Client: A tryptophan stands out in the stretch of protein I want to bind. The target is a DUF4760 domain-containing protein from Pseudomonas, and the binder is a 71-residue minibinder.

Target sequence: MIDAVDWTAVITGVDWTTVLVALVTGLTAAGGPYLIWLKQAKSERRSVRAALLAEVSALIEIVEIRGYLRDLRAAEATLSNLEQWQLDTLSSDDFQFQVPIGEHYNRVYQSNVNRLGSLSAREARMVVRFYQLADSVKADISEGGVLFSGSLGAEDFKDAADILETAMELGRQFVDSTPWWQFWHRGHFVDAGSDVKSGGSSQ

Starting binder: QSPHFRFNRALVAFLQLALELMKKIERRGDYSGLVPVHARVRNSNGEVFDYLIPVLPEDRERLERAARAAQ

Computed backbone of the complex, before any changes:
């Protein structure tokens, strides 16, 4: 009864214009959510990248403005130039590099670790590597770190400076490799898809 | 000076000045006419060091001032 459809009666007794309209309407209804889903996935990738670019750029700027790398290299140079009797006069407490860095200095990264798959493999690797190196420097200059506690070894300051320099290079590469950031950096906000529809969601 | 770089400024300045003045005497190549500076300095660990540093007469007061700051 229910299992058998008389296709001959269906074909001859139905207005095919009405069937086609229903089919198109049904495909449009099913296709609409799929297209929205595709747009949301692309928007999420843009959003994750934008947030990470902003955080990495801000961290690079802080390091440059504060002169952390310059100061580490200066400490390395100073300690390398002292003679042994002078080093014997100093204690490790005389030579400390201490920066108060919050536990959540990388909050955007922490919040988006599960979304790194939305980035390209190259972008994800640069971001992960950058934050690994940043954490290494933070450990040295935060409480419990060798530079926080103080050191007379020029090598300790050199190692931290080398890591920080590498992190800065990776961060700049990540920022420079992202085309949409160039649009933000040039001061133009071209929203090619969403801003034009300012009335589109009002319905 | 960097606000992040904490060190015993007076002691480091004294040591750097002493090194500069030693090198000045070395470049001169003549060790005659030197006067002694007795320097008693303290590091951040509380250790006290007594030094007798021969300097040129014109540098005596400058090094003594740096040593007093590092006591």
């Amino acid at each position: 009864m229910i299992d058998a459809v008389d296709w001959t009666a269906v074909i001859t007794g139905v207005d095919w214009t009405t069937v086609l309209v229903a089919l198109v309407t049904g495909l449009t209804a099913a296709g609409g959510p799929y297209l929205i889903w595709l747009k949301q996935a692309k928007s999420e990738r843009r959003s994750v990248r934008a947030a990470l670019l902003a955080e990495v750029s801000a961290l690079i700027e802080i390091v440059e403005i504060r002169g952390y790398l310059r100061d580490l290299r200066a400490a390395e140079a100073t300690l390398s130039n002292l003679e042994q009797w002078q080093l014997d006069t100093l204690s490790s407490d005389d030579f400390q590099f201490q920066v108060p860095i919050g536990e959540h200095y990388n909050r955007v990264y922490q919040s988006n670790v599960n979304r790194l798959g939305s980035l390209s493999a190259r972008e994800a690797r640069m971001v992960v590597r950058f934050y690994q190196l940043a954490d290494s420097v933070k450990a040295d200059i935060s409480e419990g770190g060798v530079l926080f506690s103080g050191s007379l070894g020029a090598e300790d300051f050199k190692d931290a400076a080398d890591i920080l320099e590498t992190a800065m290079e990776l961060g700049r590469q990540f920022v420079d490799s992202t085309p949409w950031w160039q649009f933000w950096h040039r001061g133009h906000f071209v929203d090619a898809g969403s801003d034009v529809k300012s009335g589109g969601s009002s319905q | 000076q960097s606000p992040h770089f904490r060190f015993n400024r007076a002691l480091v300045a004294f040591l750097q000045l002493a090194l500069e003045l030693m090198k000045k005497i070395e470049r001169r190549g003549d060790y005659s006419g030197l006067v002694p500076v007795h320097a008693r300095v303290r590091n951040s660990n509380g250790e006290v060091f007594d030094y007798l540093i021969p300097v040129l007469p014109e540098d005596r007061e400058r090094l003594e001032r740096a040593a007093r700051a590092a006591q």

Consultant: Every structure and outcome here reflects a computed view of the interface rather than a laboratory measurement. Each variant is compared with the parent sequence, meaning the best design so far.

Client: What is your verdict on H4S: a help, a hindrance, or neither for binding?

Consultant: Neither, the prediction says. This replaces a histidine in a binder loop with a small serine. Neither version has a reliable placement on the target, so there are no contacts to compare, and H4 stays.

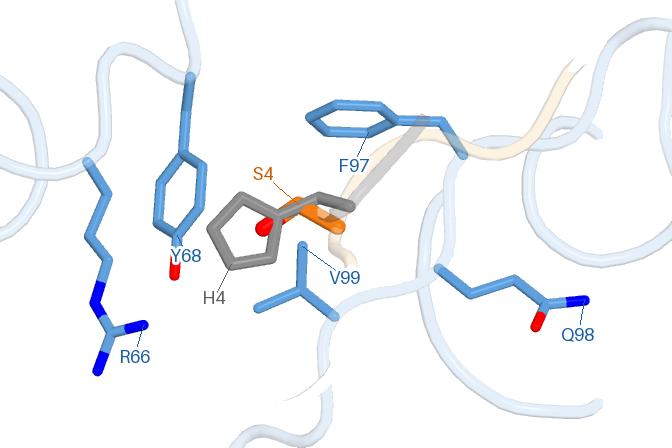
H4S, with the old side chain in gray, the new one in orange, and target residues R66, Y68, F97, Q98 and V99 in blue. These views use one predicted model apiece and draw its polar contacts as dashes; the text follows the consensus of the predictions, so the two can differ.

Client: With F5N, is binding tightened or loosened?

Consultant: Seemingly neither, as modelled. An aromatic ring in the binder's first strand becomes a polar amide. Docking is uncertain either way, so this says little about what the ring could do in a settled interface. F5 stays.

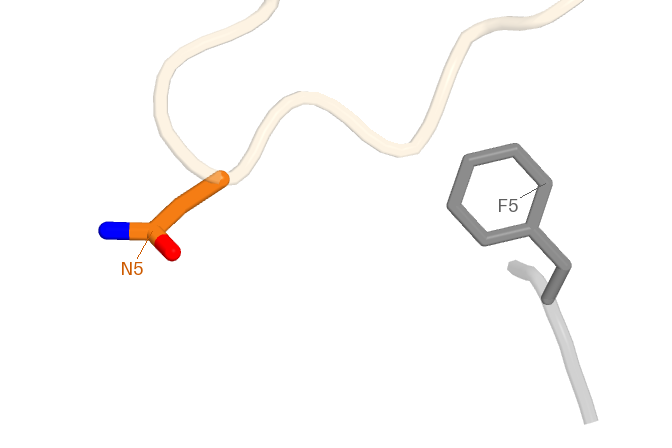
F5N, with the old binder laid onto the new pose and no target residue near enough to draw.

Client: What happens to affinity when F5V, L15F and L19F are introduced together?

Consultant: Predicted affinity falls. The binder's first strand loses a ring while its first helix gains two. Without a trustworthy pose, and with the edits made together, I can't assign blame. None is kept.

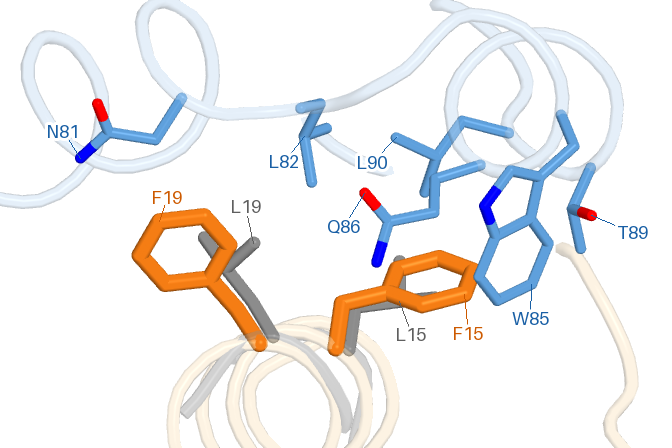
L15F and L19F near target L82, W85, Q86, T89 and L90, with the old binder laid onto the new pose.

Client: How would S44R change the interaction?

Consultant: It likely wouldn't, going by the prediction. A binder loop gains a long, positive side chain, but the complex remains too uncertain to identify a partner for it. The parent sequence keeps S44.

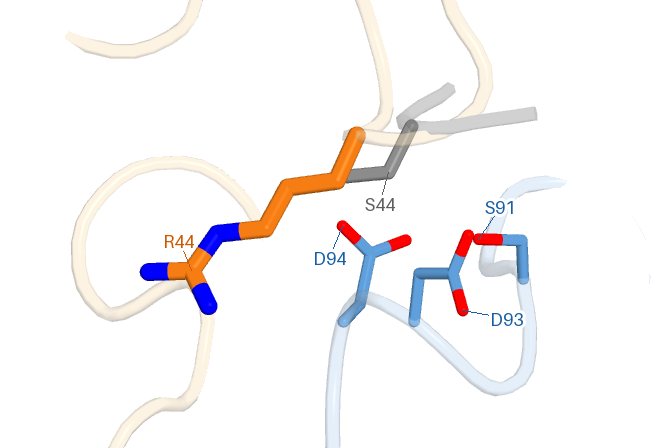
S44R beside target S91, D93 and D94.

Client: Is L11S a help, a hindrance, or neither?

Consultant: Neither, really, in the computed ranking. The leucine, in the binder's first helix, has no dependable position against the target, and the serine makes no consistent contact with it. L11 remains.

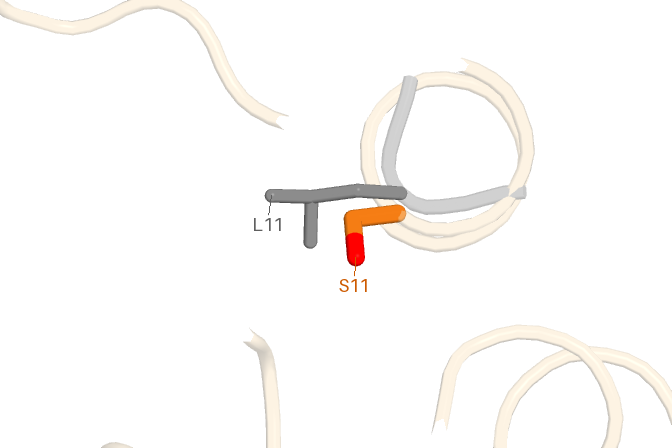
L11S, with the old binder overlaid on the new pose and no target residue within drawing range.

Client: Does L15S tighten binding or loosen it?

Consultant: It loosens it, by the look of the prediction. Serine offers less hydrophobic surface than leucine and is less suited to a helix. Either could matter in the binder's first helix, though neither design docks clearly enough to tell. L15 stays.

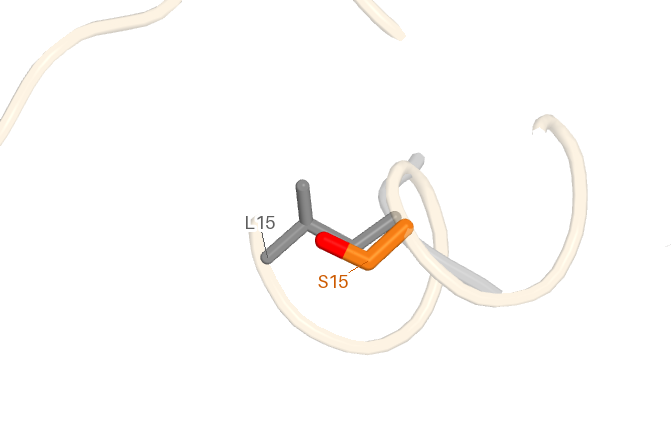
L15S, with the old binder superimposed on the new pose and no target residue close enough to show.

Client: Where does affinity go with H4M, M22G and F49A?

Consultant: It is predicted to fall. Besides the loop edit at position 4, the binder loses large hydrophobic side chains from its first helix and third strand. That might cost packing, but no reliable contacts support an explanation. The set is dropped.

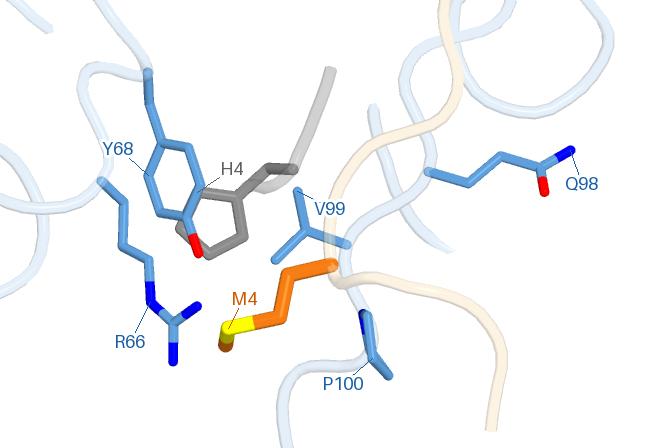
H4M near target R66, Y68, Q98, V99 and P100, with the old binder laid onto the new pose.

Client: How would N43Y change the interaction?

Consultant: It would be expected to weaken it. A compact amide in the binder's second strand becomes a bulky aromatic. Placement is unresolved before and after, so the cause is unclear, and N43 is retained.

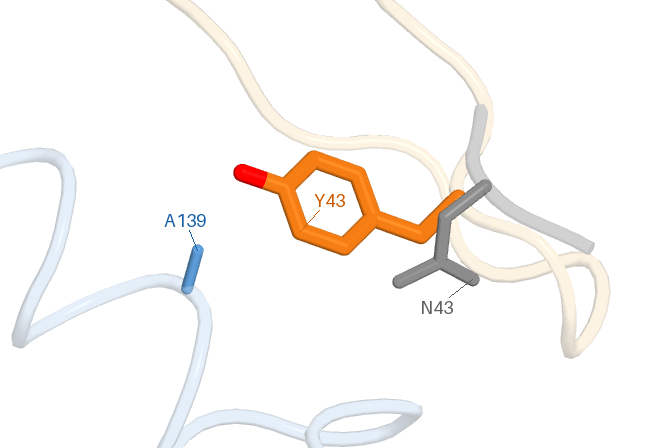
N43Y near target A139, with the old binder overlaid on the new pose.

Client: Could you give me your verdict on N8L, L15I and Y51E together?

Consultant: A hindrance, as computed. The binder gains a hydrophobic residue in a loop, a beta-branched one in its first helix and a negative charge in its third strand. No credible pose separates their effects, and the parent sequence is still the starting one.

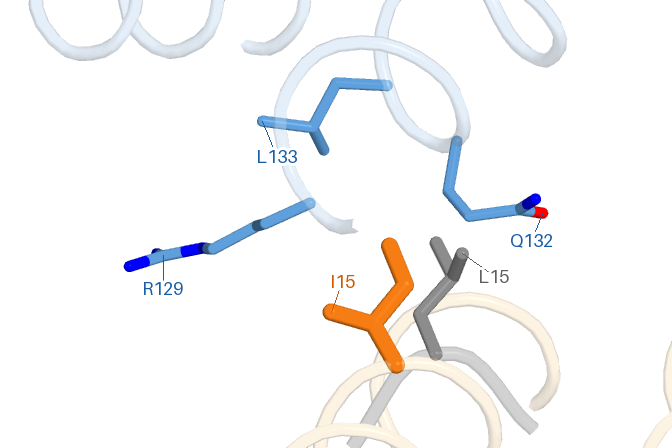
L15I near target R129, Q132 and L133, with the old binder laid onto the new pose.

Client: With N45K, is binding tightened or loosened?

Consultant: Tightened, according to the prediction. Where the parent sequence has no settled pose, this variant has one, with K45 in a binder loop resting against target S91. Lysine's long side chain can supply packing surface, and its charge may suit the acidic neighborhood of target D93 and D94, although no salt bridge appears. N45K is carried forward.

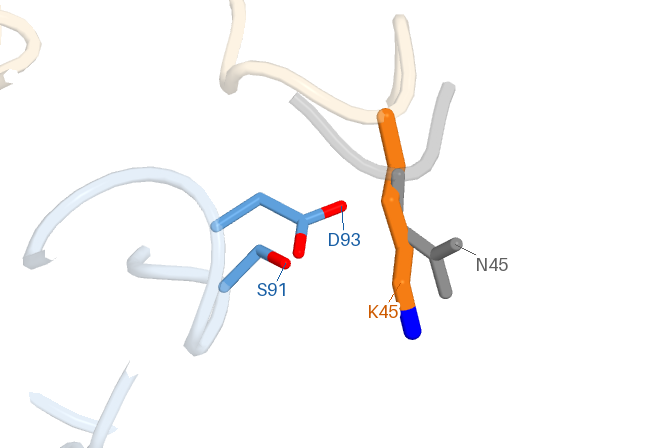
N45K beside target S91 and D93.

Client: What happens to affinity when F5Y, R6L and F49Q are added?

Consultant: Predicted affinity falls sharply. In the parent sequence, binder F5 lies against target F97, and binder F49 against target D88 and T89. Binder R6 pairs its backbone with target Q96 and hydrogen-bonds to Q98. The variant no longer docks convincingly. Leucine lacks arginine's side-chain hydrogen bonding, and the other edits add polarity at packing positions, so any of them could contribute. All are discarded.

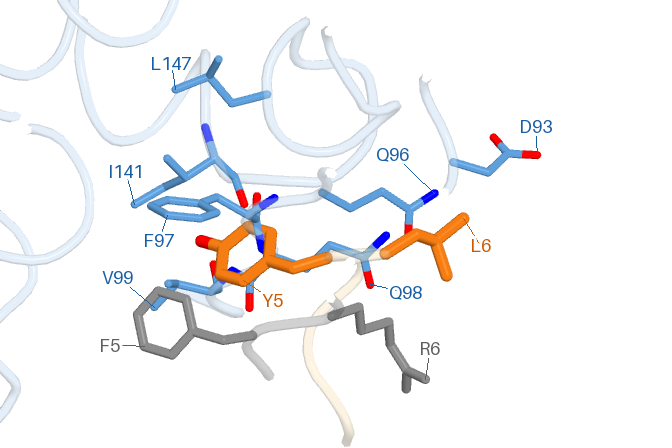
F5Y and R6L near target Q96, F97, Q98 and V99, with the variant laid onto the earlier design's pose.

Client: How would Q16Y alter the interaction?

Consultant: It would weaken it, as modelled. Q16, in the binder's first helix, both touches target T78 and hydrogen-bonds to it, whereas the tyrosine variant has no dependable pose. A rigid ring may be unable to reproduce the flexible amide's fit. Q16 stays.

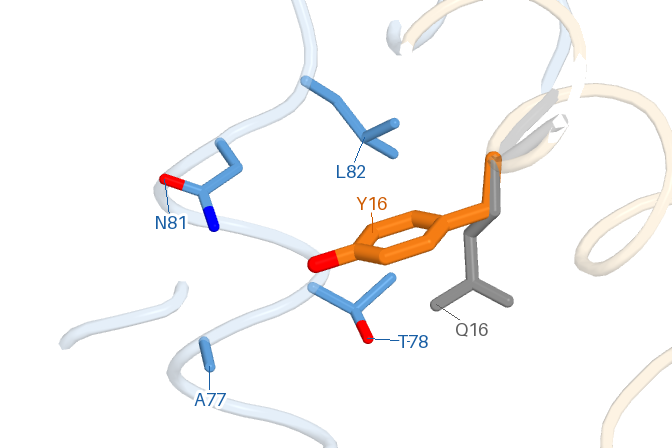
Q16Y near target A77, T78, N81 and L82, with the variant laid onto the earlier design's pose.

Client: Would you call F7V a help, a hindrance, or neither?

Consultant: A large help to predicted binding. Both side chains, on the binder's first strand, sit against target F95. The new contacts arise elsewhere: binder F5 reaches target D71, and binder N43 reaches target S91. My inference is that valine, smaller and well suited to strands, lets the binder seat better. F7V joins N45K in the parent sequence.

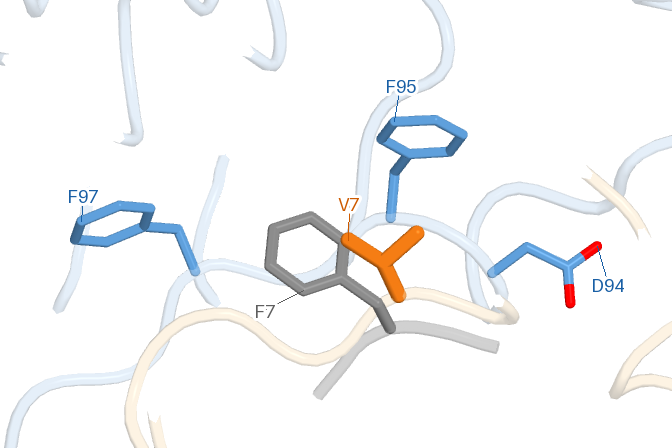
F7V beside target D94, F95 and F97.

Client: With F5V alone, is binding tighter or looser?

Consultant: Looser, by the look of the model. Binder F5 spans target D71, A75, F95 and F97, bridging a helix and a strand. Valine keeps only D71 and F97, and binder N43 loses its packing against target S91. The ring's reach seems to matter once the binder is seated, which could be why F5N makes no difference in the poorly docked starting design. F5 is kept.

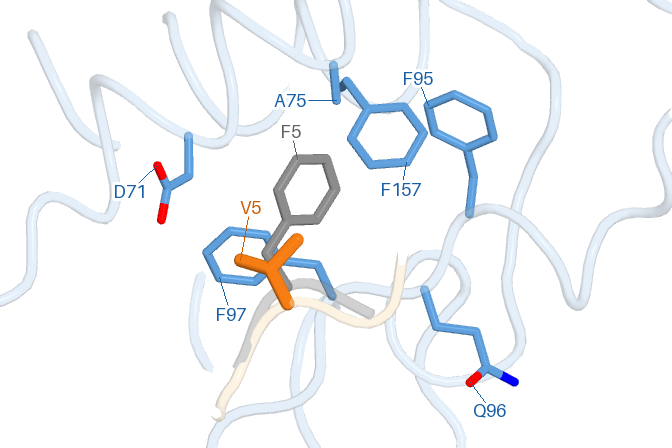
F5V among target D71, A75, F95, Q96, F97 and F157.

Client: What happens to affinity with L19G, H38P and Y51F?

Consultant: Computed affinity rises. In the binder's first helix, L19 leans on target E83 and Q86, while G19 only grazes W85 and Q86. Further along, binder M22 now meets target W85, and binder K23 forms a salt bridge with target E83, so removing the leucine may let the helix settle differently.

In the binder's third strand, F51 keeps the tyrosine's packing against target W85 and T89 but gives up its hydrogen bond to T89. Position 38, in the second strand, makes no lasting target contact either way, and binder N43 stops packing against target S91. No single edit can take the credit, and all three are carried forward.

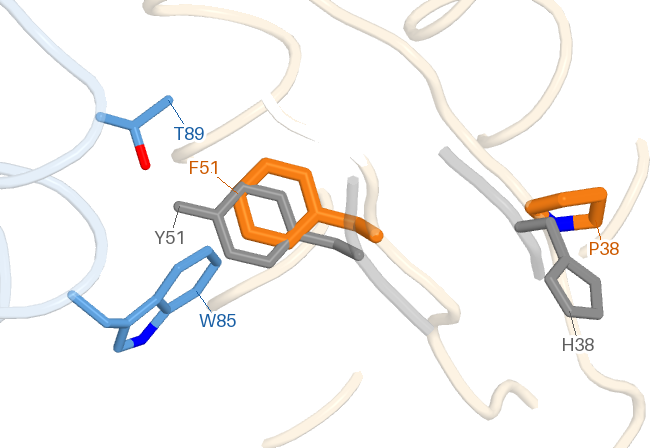
Y51F and H38P, shown with target W85 and T89.

Client: How would H4K change the interaction?

Consultant: It is predicted to weaken it. Binder H4 nestles against target Y68, F97 and V99 and hydrogen-bonds to D71. Lysine keeps the Y68 contact and the backbone pairing with target Q98, forms a salt bridge with D71 and hydrogen-bonds to the backbone of target R66. However, it loses F97 and V99 and brings its positive charge near target R70. Binder S2 also loses its hydrogen bond to D71, and binder F5 its contact with target F95.

The salt bridge apparently doesn't repay those costs. Histidine's advantage may depend on this docked arrangement, since H4S is neutral in the starting design. H4 stays.

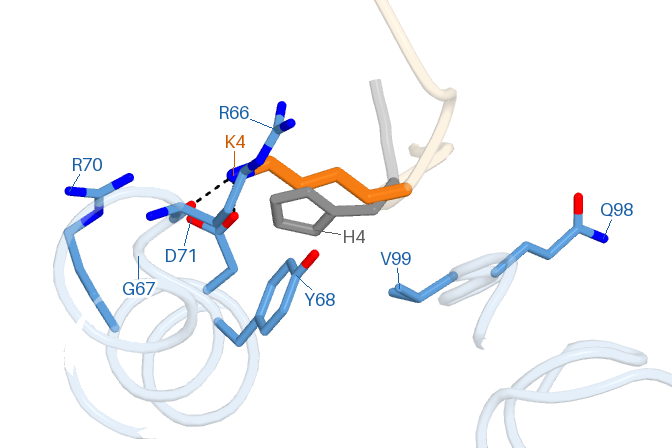
H4K among target R66, Y68, R70, D71, Q98 and V99.

Client: Which design is best overall?

Consultant: The one carrying F7V, L19G, H38P, N45K and Y51F. It ranks far above the start, and its interface is predicted with confidence.

Final binder: QSPHFRVNRALVAFLQLAGELMKKIERRGDYSGLVPVPARVRNSKGEVFDFLIPVLPEDRERLERAARAAQ

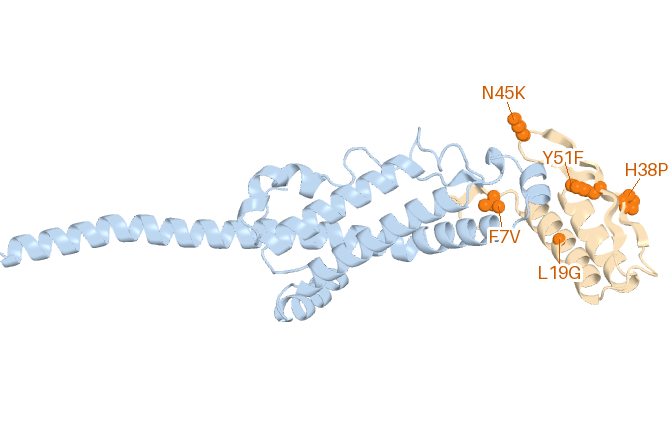
The whole final complex, with the target in pale blue, the binder in pale orange and the side chains that differ from the start as orange spheres.

Client: So what does this target want from a binder?

Consultant: The predictions favor a binder segment that pairs its backbone with the target, through H4, R6 and N8 meeting target Q98, Q96 and D94 respectively. Along it, they favor histidine at 4 for combined packing and hydrogen bonding, phenylalanine at 5 to reach from helix to strand, and a compact valine at 7 against target F95. Size depends on position: the same phenylalanine-to-valine edit helps greatly at 7 and hurts at 5.

They also favor hydrophobic cover over target W85, T89 and L90, shared among binder L11, L15, M22, F49 and F51, with binder K23 pairing with target E83. Glycine at 19, proline at 38 and phenylalanine at 51 are supported only as a set. Lysine is preferred to asparagine at 45, against target S91, while the small polar binder residues N43 and S44 hydrogen-bond to the target's T89 backbone and D94 respectively.

The predictions argue against lysine at binder position 4, near target R70, against serine at 15 and tyrosine at 16 or 43, and strongly against combining F5Y, R6L and F49Q.